Interviewer: How does a small protein hold on to an exposed strand edge, where backbone groups need hydrogen-bond partners and nearby greasy side chains need cover? That is the problem at this site on aspartate racemase from Alkalicoccus daliensis.

The target is: MSWETTMQYYSRIQQKAAEVLGPNHTAPCLIYSIPFHELIAYQEAGDWKSVGAMMAEAGQALERSGAEAVAFCSNTVHKETHYIRSQLQVPMLSIVDAVKASLPPGIKRPFLLGTAFTMQAGFYQNEFAAHGIEIALPQQADQEKLHQLIFGELCRGNVTPQAQQWVTDLLGDAAASQQVDAVIFGCTELDLLHVKDAGMPVISSTQAHIQQITDFVSGHV

The starting 90-residue minibinder is: PRFTDEQRARYREEADEKLRLMAGPDAEPQEVEFARGDEVRAVETEYNYYIVAQVLDKKGYPGEIIATAPKERYSLDELLARAERFADAI

In silico complex, binder last:
């Protein structure tokens, strides 16, 4: 997870803490940046058992340090949510649960955008299906183009009018052809897009997760 | 394993930069340490404590701990102790 994403989480949590505790106050928190190259190697090898073990060990260490809840600031590790939760006594604040809770009432067919892994891995689909909500995906060619857009442009902070228009058109087409009624931005980089005229609710997974964490903090400060 | 002098200087600069982002550009980071002796960078503001530490995990890989707390709930020593307990567990 990038330092920029970590600071986005931290600053939003700090803002909420200031609303509850008073100006310039922070919530008590501990942030650990894990050995990044090892995590990437496990993910690239498809060794999700090792990813789950690494995350569970970090979560247990947070728990032993007095944490009342743990959160992981990456969509991809949520493939291992079930295992990680089995290793913890405190709640894990899941990004998938946060997105689900952020959906306006009556949404039946949210459109998931993200990296190819996030769109295809099933951890969003399985959780939403258990609650009667069917995740829709772009067609394969559009998934590939979206993946290239994320890694080729958005990861560099670069947003062109062509990319904005392409995503806007993608959403309009999906609304017409697949009856999608919301869109989920399943990675932080997608938040750079300004699709306010999408004709449907836009749910940022990162912002939903931050809100879930800040709600937890407000109830426990 | 331990950090070289060059690594320690770099990590101090990186930690102080993060502390100034969190606590304000005029923050004056200070060196403190865990009870076991690890170097920790800290800032005290009117209402909060902030710490940043570079640590090694069980396999010898570097990681970073950031911990923050309001002064009304935590002393600096208490915040350091919680962060050290985490560092001991990873």
């Amino acid at each position: 997870m990038s330092w920029e994403t970590t600071m986005q989480y931290y600053s939003r949590i700090q803002q909420k803490a200031a609303e509850v505790l008073g100006p310039n106050h922070t919530a008590p928190c501990l942030i650990y940046s894990i050995p990044f190259h090892e995590l990437i190697a496990y993910q690239e090898a498809g060794d999700w058992k090792s990813v789950g073990a690494m995350m569970a060990e970090a979560g247990q260490a947070l728990e032993r340090s007095g944490a009342e809840a743990v959160a992981f600031c990456s969509n991809t590790v949520h493939k291992e949510t079930h295992y990680i939760r089995s290793q913890l006594q405190v709640p894990m604040l899941s990004i998938v649960d946060a997105v689900k809770a952020s959906l306006p009432p009556g949404i039946k067919r949210p459109f998931l955008l993200g990296t190819a892994f996030t769109m295809q891995a099933g951890f969003y689909q399985n959780e939403f299906a258990a609650h009667g909500i069917e995740i829709a995906l772009p067609q394969q060619a559009d998934q590939e183009k979206l993946h290239q857009l994320i890694f080729g442009e958005l990861c560099r902070g670069n947003v062109t009018p062509q990319a904005q228009q392409w995503v806007t058109d993608l959403l309009g087409d999906a609304a017409a052809s697949q009856q999608v009624d919301a869109v989920i931005f399943g990675c932080t980089e997608l938040d750079l897009l300004h699709v306010k005229d999408a004709g449907m609710p836009v749910i940022s997974s990162t912002q939903a997760h931050i809100q879930q964490i800040t709600d937890f903090v407000s109830g426990h400060v | 394993p331990r950090f070289t002098d060059e690594q320690r200087a770099r990590y101090r600069e990186e930690a102080d930069e993060k502390l100034r982002l969190m606590a304000g550009p005029d923050a004056e980071p200070q060196e403190v340490e865990f009870a076991r002796g690890d170097e920790v960078r800290a800032v005290e503001t009117e209402y909060n404590y902030y710490i940043v530490a570079q640590v090694l995990d069980k396999k010898g890989y570097p990681g970073e701990i950031i911990a923050t707390a309001p002064k009304e709930r935590y002393s600096l020593d208490e915040l350091l102790a919680r962060a050290e307990r985490f560092a001991d567990a990873i």

Designer: The binder lays its fourth strand alongside target residues Cys29 to Ser33, with its two helices reaching the neighbouring surfaces. All structures and outcomes here are computed predictions, not measurements.

Interviewer: Could Asp57Leu cost the binder some of its grip?

Designer: Yes, the predicted grip loosens greatly. Asp57, on binder strand 3, sits near the like charge of target Glu38. Removing that repulsion sounds helpful, yet the mutant cannot be placed reliably, and the contacts do not explain why.

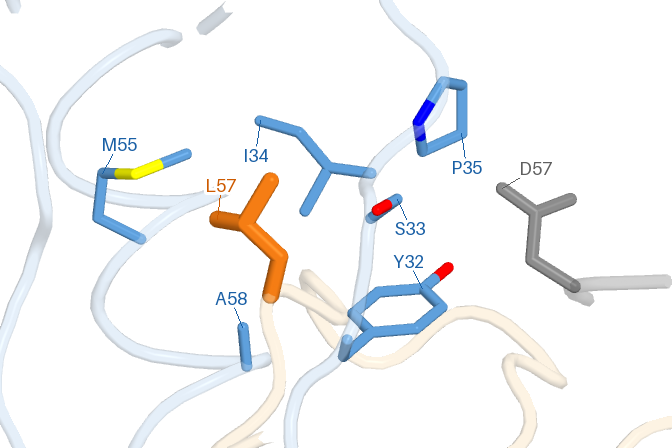
Asp57Leu is overlaid on the earlier pose, with the old side chain gray, the new one orange, and target residues including Tyr32 and Pro35 blue. Dashes in these pictures mark polar contacts in a single prediction; some don't hold up in repeat predictions, and the text doesn't count them.

Interviewer: Does Glu17Arg + Met22Leu outperform the running best?

Designer: It does in the prediction, so both edits to helix 1 carry forward. Binder Leu22 keeps methionine's contact with target Tyr10 and adds Met7, while position 17 has no lasting contact before or after. Better hydrophobic packing is plausible, but neither edit can be credited alone.

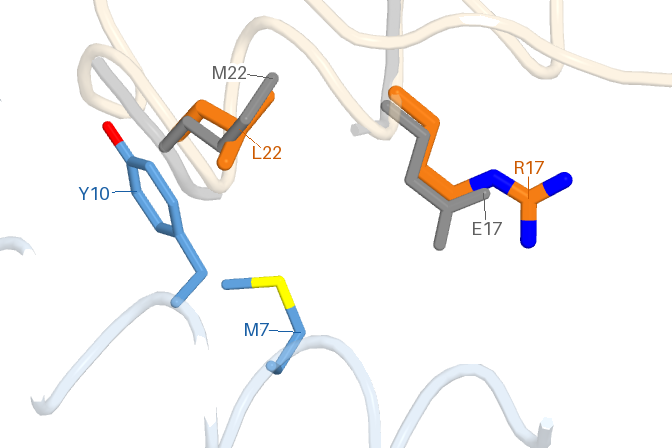
Glu17Arg + Met22Leu is shown with target Met7 and Tyr10.

Interviewer: So if I introduce Ile65Leu, does binding go down?

Designer: No, predicted binding goes up, and this becomes the running best. On binder strand 4, isoleucine rests against target Leu30, whereas leucine reaches Tyr32 too. Binder Val55 also meets that ring. Moving the side chain's branch outward probably improves the fit.

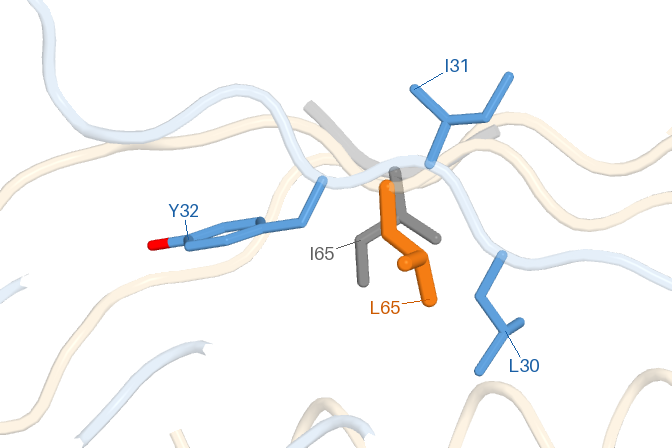
Ile65Leu is shown with target Leu30, Ile31 and Tyr32.

Interviewer: Does Glu64Tyr hurt binding?

Designer: Yes, it hurts predicted binding. Either residue on strand 4 pairs through its backbone with target Ser33, so the ring adds no contact. Elsewhere, binder Pro70 loses its packing against target Leu21, as does binder Arg82 against target Leu30 and Ser65.

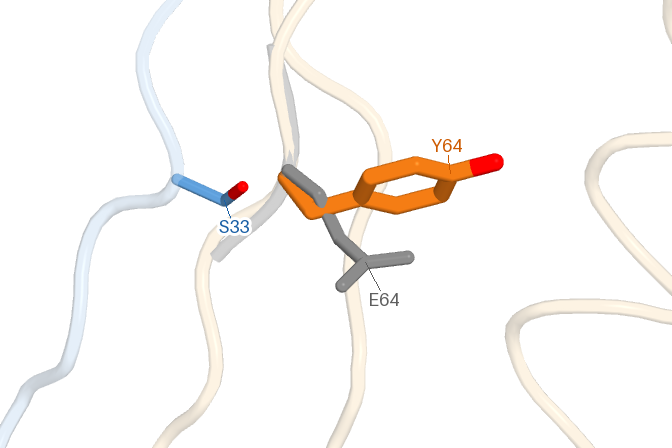
Glu64Tyr is shown with target Ser33.

Interviewer: Does Asp57Val + Ile66Arg weaken the interaction?

Designer: Yes, the modelled interaction is far weaker. Binder Val57 settles against target Tyr32. On strand 4, Arg66 retains isoleucine's contacts and adds hydrogen bonds to target Thr6 and Ser33, but binder Val55 and Leu65 both lose target Tyr32. Burying a charge beside target Trp3 and Ile31 may be costly, though either edit could be responsible.

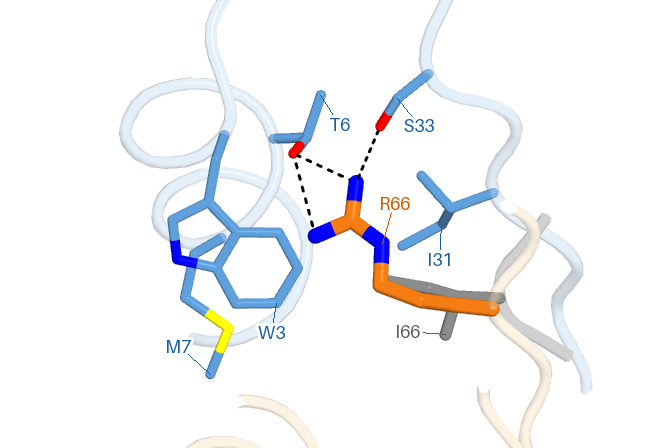
Ile66Arg is shown with target Trp3, Thr6, Ile31 and Ser33.

Interviewer: Does Tyr47Glu + Phe86Val disrupt association?

Designer: Yes, predicted association is badly disrupted. In a binder loop, Glu47 keeps tyrosine's contact with target Asn24 but loses His25. On binder helix 2, Val86 still meets target Ala61 and Leu62, but trades Tyr32 for Leu30. Losing two aromatic rings probably leaves less surface covered.

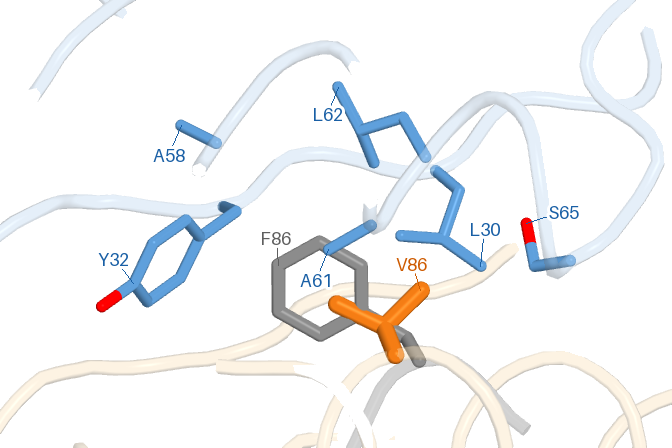
Phe86Val is shown with target Leu30, Tyr32, Ala61 and Leu62.

Interviewer: Could Leu65Arg loosen the grip?

Designer: Yes, the computed grip loosens sharply, and no dependable bound arrangement emerges. Leucine lies against target Leu30 and Tyr32, a hydrophobic patch that presumably cannot compensate a charge for leaving water.

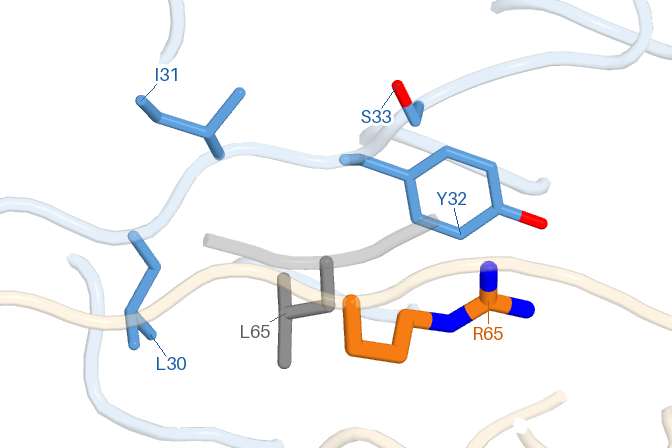
Leu65Arg is shown with target Leu30 through Ser33.

Interviewer: Is it fair to say Thr68Trp outperforms the running best?

Designer: No, it is predicted to underperform. On strand 4, tryptophan keeps the packing on target Tyr10 and adds Thr26, Cys29 and Ile31, but loses threonine's side-chain hydrogen bond to the Cys29 backbone. Binder Tyr47 and Asn48 also leave target His25, suggesting that the bulk displaces them.

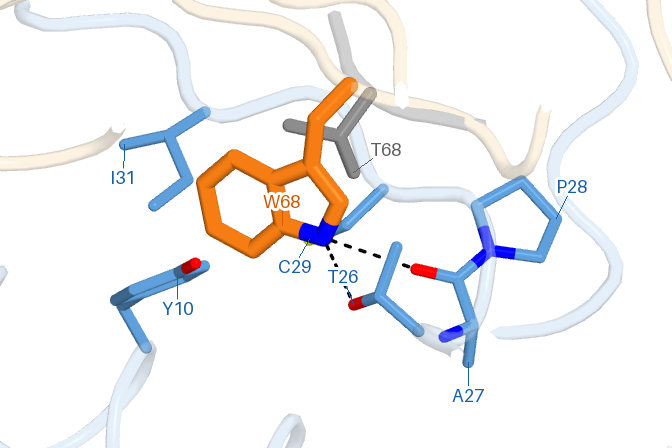
Thr68Trp is shown with target Tyr10, Thr26, Cys29 and Ile31.

Interviewer: If I introduce Pro62Leu + Thr68Gln, does binding go down?

Designer: Yes, predicted binding drops steeply. On strand 4, Pro62 only grazes target Pro35, and leucine finds no steady partner. Binder Gln68 bonds to target Tyr10, Gln14 and Thr26, giving up threonine's side-chain bonds to the Ala27 and Cys29 backbone. That may be a poor trade, but losing proline could also matter.

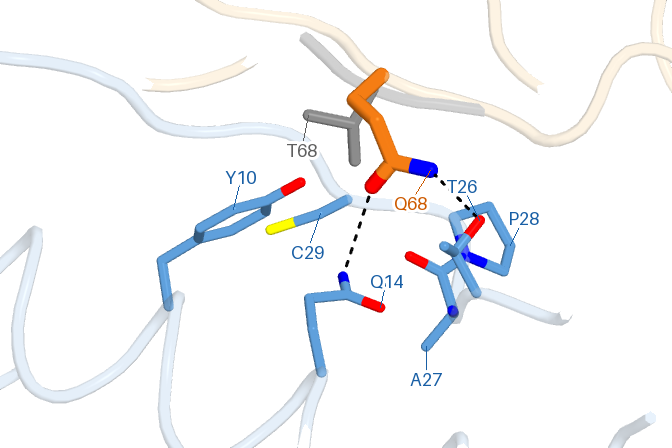
Thr68Gln is shown with target Tyr10, Gln14 and Thr26 through Cys29.

Interviewer: Does Ala69Pro hurt binding?

Designer: Yes, predicted binding suffers severely. Ala69, on strand 4, rests on target Pro28, whereas the mutant has no trustworthy placement. Proline removes a backbone hydrogen-bond donor and restricts the chain, which may distort the strand.

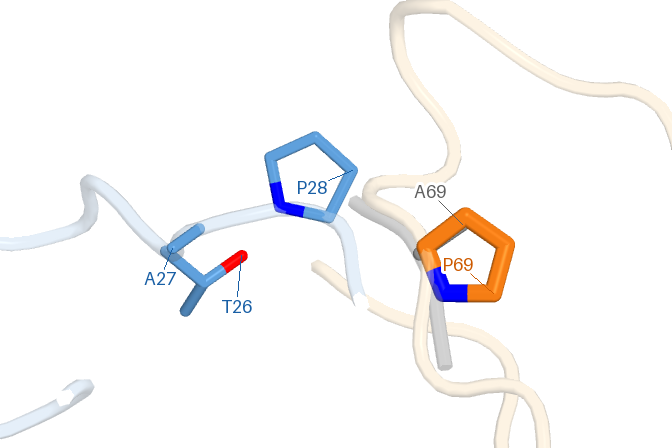
Ala69Pro is shown with target Thr26, Ala27 and Pro28.

Interviewer: Does Ile66Phe + Arg82Ser weaken the interaction?

Designer: Yes, the computed interaction weakens greatly. Binder Phe66 swaps isoleucine's packing on target Trp3 for Tyr10 and Ile31. On helix 2, Ser82 makes a backbone hydrogen bond to target Ser65 but lacks arginine's packing there and on Leu30. Either change could account for the loss.

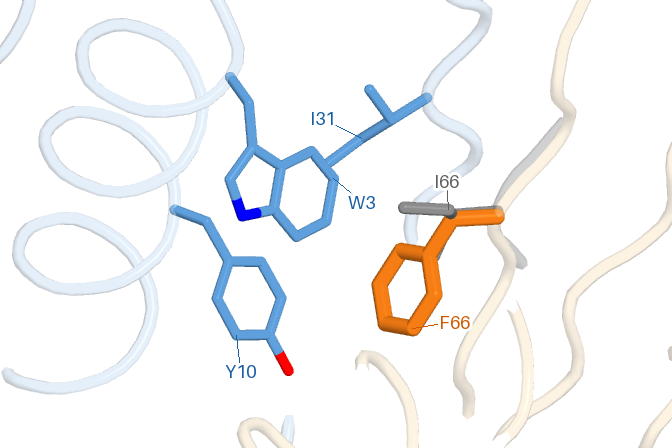
Ile66Phe is shown with target Trp3, Tyr10 and Ile31.

Interviewer: Does Ala67Pro disrupt association?

Designer: Yes, modelled association is heavily disrupted. Alanine only brushes target Cys29 and Leu30. Proline sits more fully against Leu30, but binder Val55, Lys59 and Tyr61 lose contacts with target Tyr32, Tyr42 and Pro35, respectively. A proline midway along strand 4 probably strains its shape.

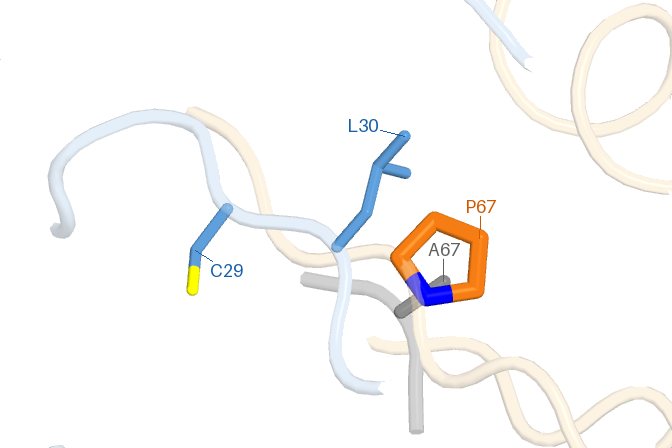
Ala67Pro is shown with target Cys29 and Leu30.

Interviewer: Could Gly63Glu cost some grip?

Designer: Yes, much of the predicted grip goes. Glycine, on strand 4, skims target Tyr32, Ser33 and Pro35. Glutamate presses against Tyr32 and hydrogen-bonds to it, while binder Val55 loses that ring and binder Tyr61 loses target Pro35. The side chain may wedge the surfaces apart.

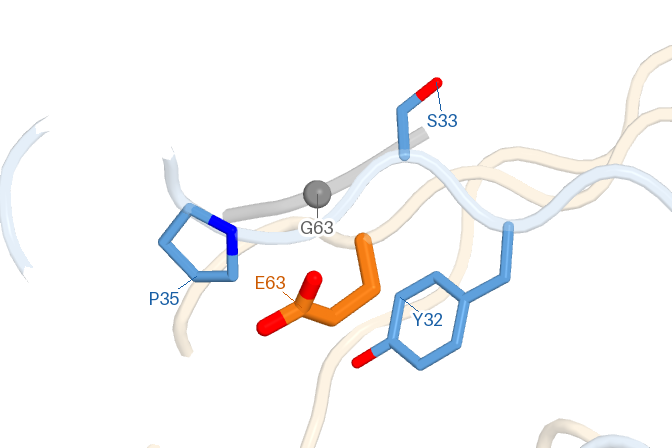
Gly63Glu is shown with target Tyr32, Ser33 and Pro35.

Interviewer: Does the Gly63Asn mutant outperform the running best?

Designer: No, it is expected to underperform, though less severely than glutamate. Asparagine also bonds to target Tyr32, and binder Val55 again loses its contact. Crowding would explain both mutants, with glutamate's length or charge perhaps adding to the cost.

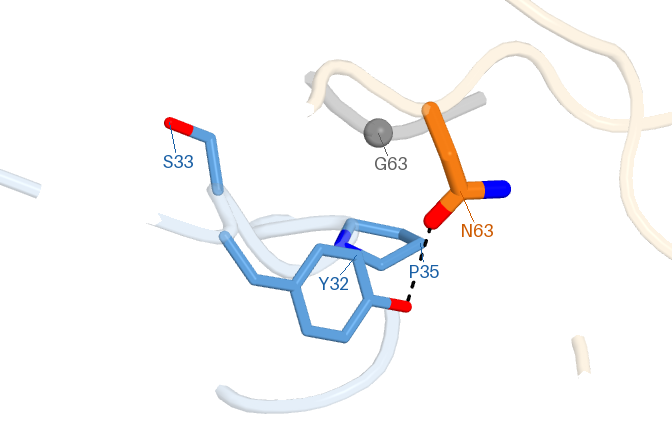
Gly63Asn is shown with target Tyr32, Ser33 and Pro35.

Interviewer: If I introduce Phe86Val alone, does binding go down?

Designer: Yes, predicted binding drops. Valine again touches target Leu30 instead of Tyr32, and binder Val55 and Leu65 each lose a contact, so phenylalanine seems to hold this cluster together. The larger loss with Tyr47Glu included suggests that binder Tyr47 contributes too.

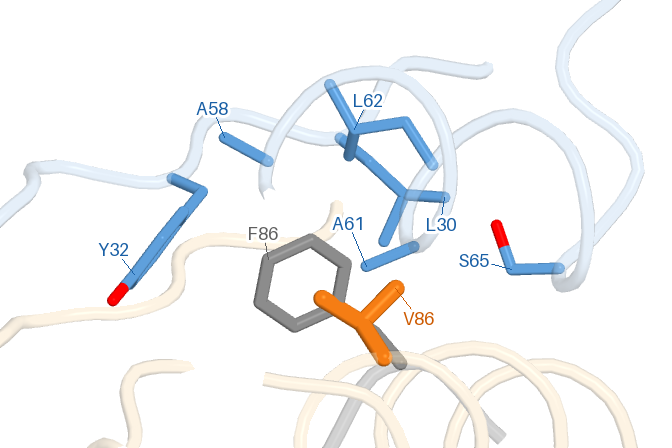
Phe86Val is shown with target Leu30, Tyr32, Ala61 and Leu62.

Interviewer: Does Leu22Phe hurt binding?

Designer: No, predicted binding is essentially unchanged. The ring keeps target Met7 and Tyr10 and adds Trp3 and Ile31. There appears to be room, but the extra contact brings no clear gain, so leucine stays.

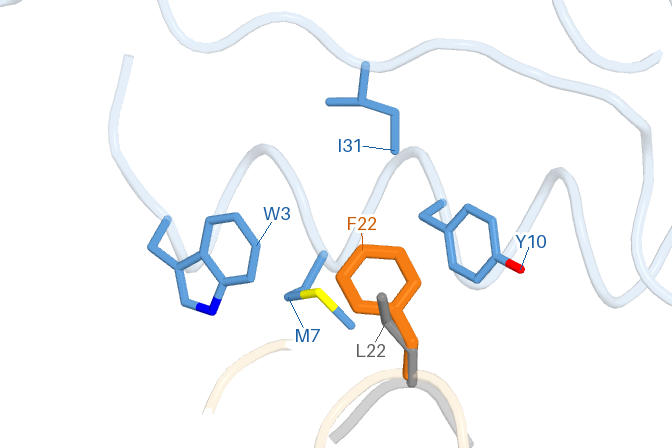
Leu22Phe is shown with target Trp3, Met7, Tyr10 and Ile31.

Interviewer: Which design is best overall?

Designer: Glu17Arg + Met22Leu + Ile65Leu, which is predicted to bind far better than the start.

Its sequence is: PRFTDEQRARYREEADRKLRLLAGPDAEPQEVEFARGDEVRAVETEYNYYIVAQVLDKKGYPGELIATAPKERYSLDELLARAERFADAI

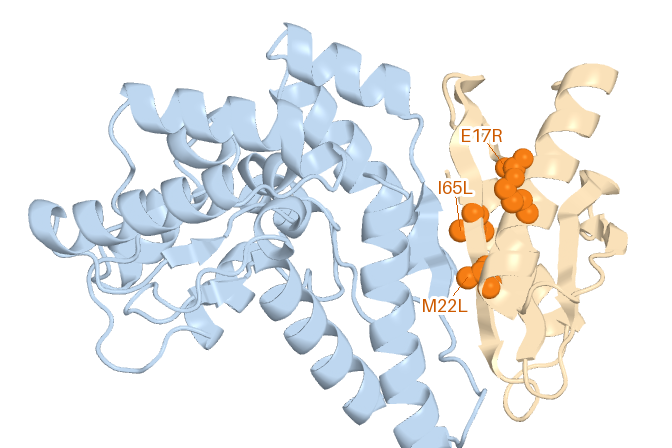
The final complex shows the target in pale blue and the binder in pale orange, with binder Arg17, Leu22 and Leu65 as orange spheres.

Interviewer: What does this target want from a binder?

Designer: The predictions favor a regular strand whose positions 64, 66 and 68 pair with the backbone of target Ser33, Ile31 and Cys29. On one face, binder Leu65, Val55 and Phe86 cover the hydrophobic patch around target Leu30 and Tyr32. On the other, binder Ile66 meets target Trp3, and leucine or phenylalanine at binder position 22 covers target Met7 and Tyr10.

They also favor tiny glycine at binder position 63, threonine's compact hydroxyl at 68, and probably tyrosine at 47. Keep binder Asp57 and Glu64, although the reasons are unclear. Avoid proline at 67 or 69, arginine at 65, and larger side chains that gain contacts at their neighbours' expense.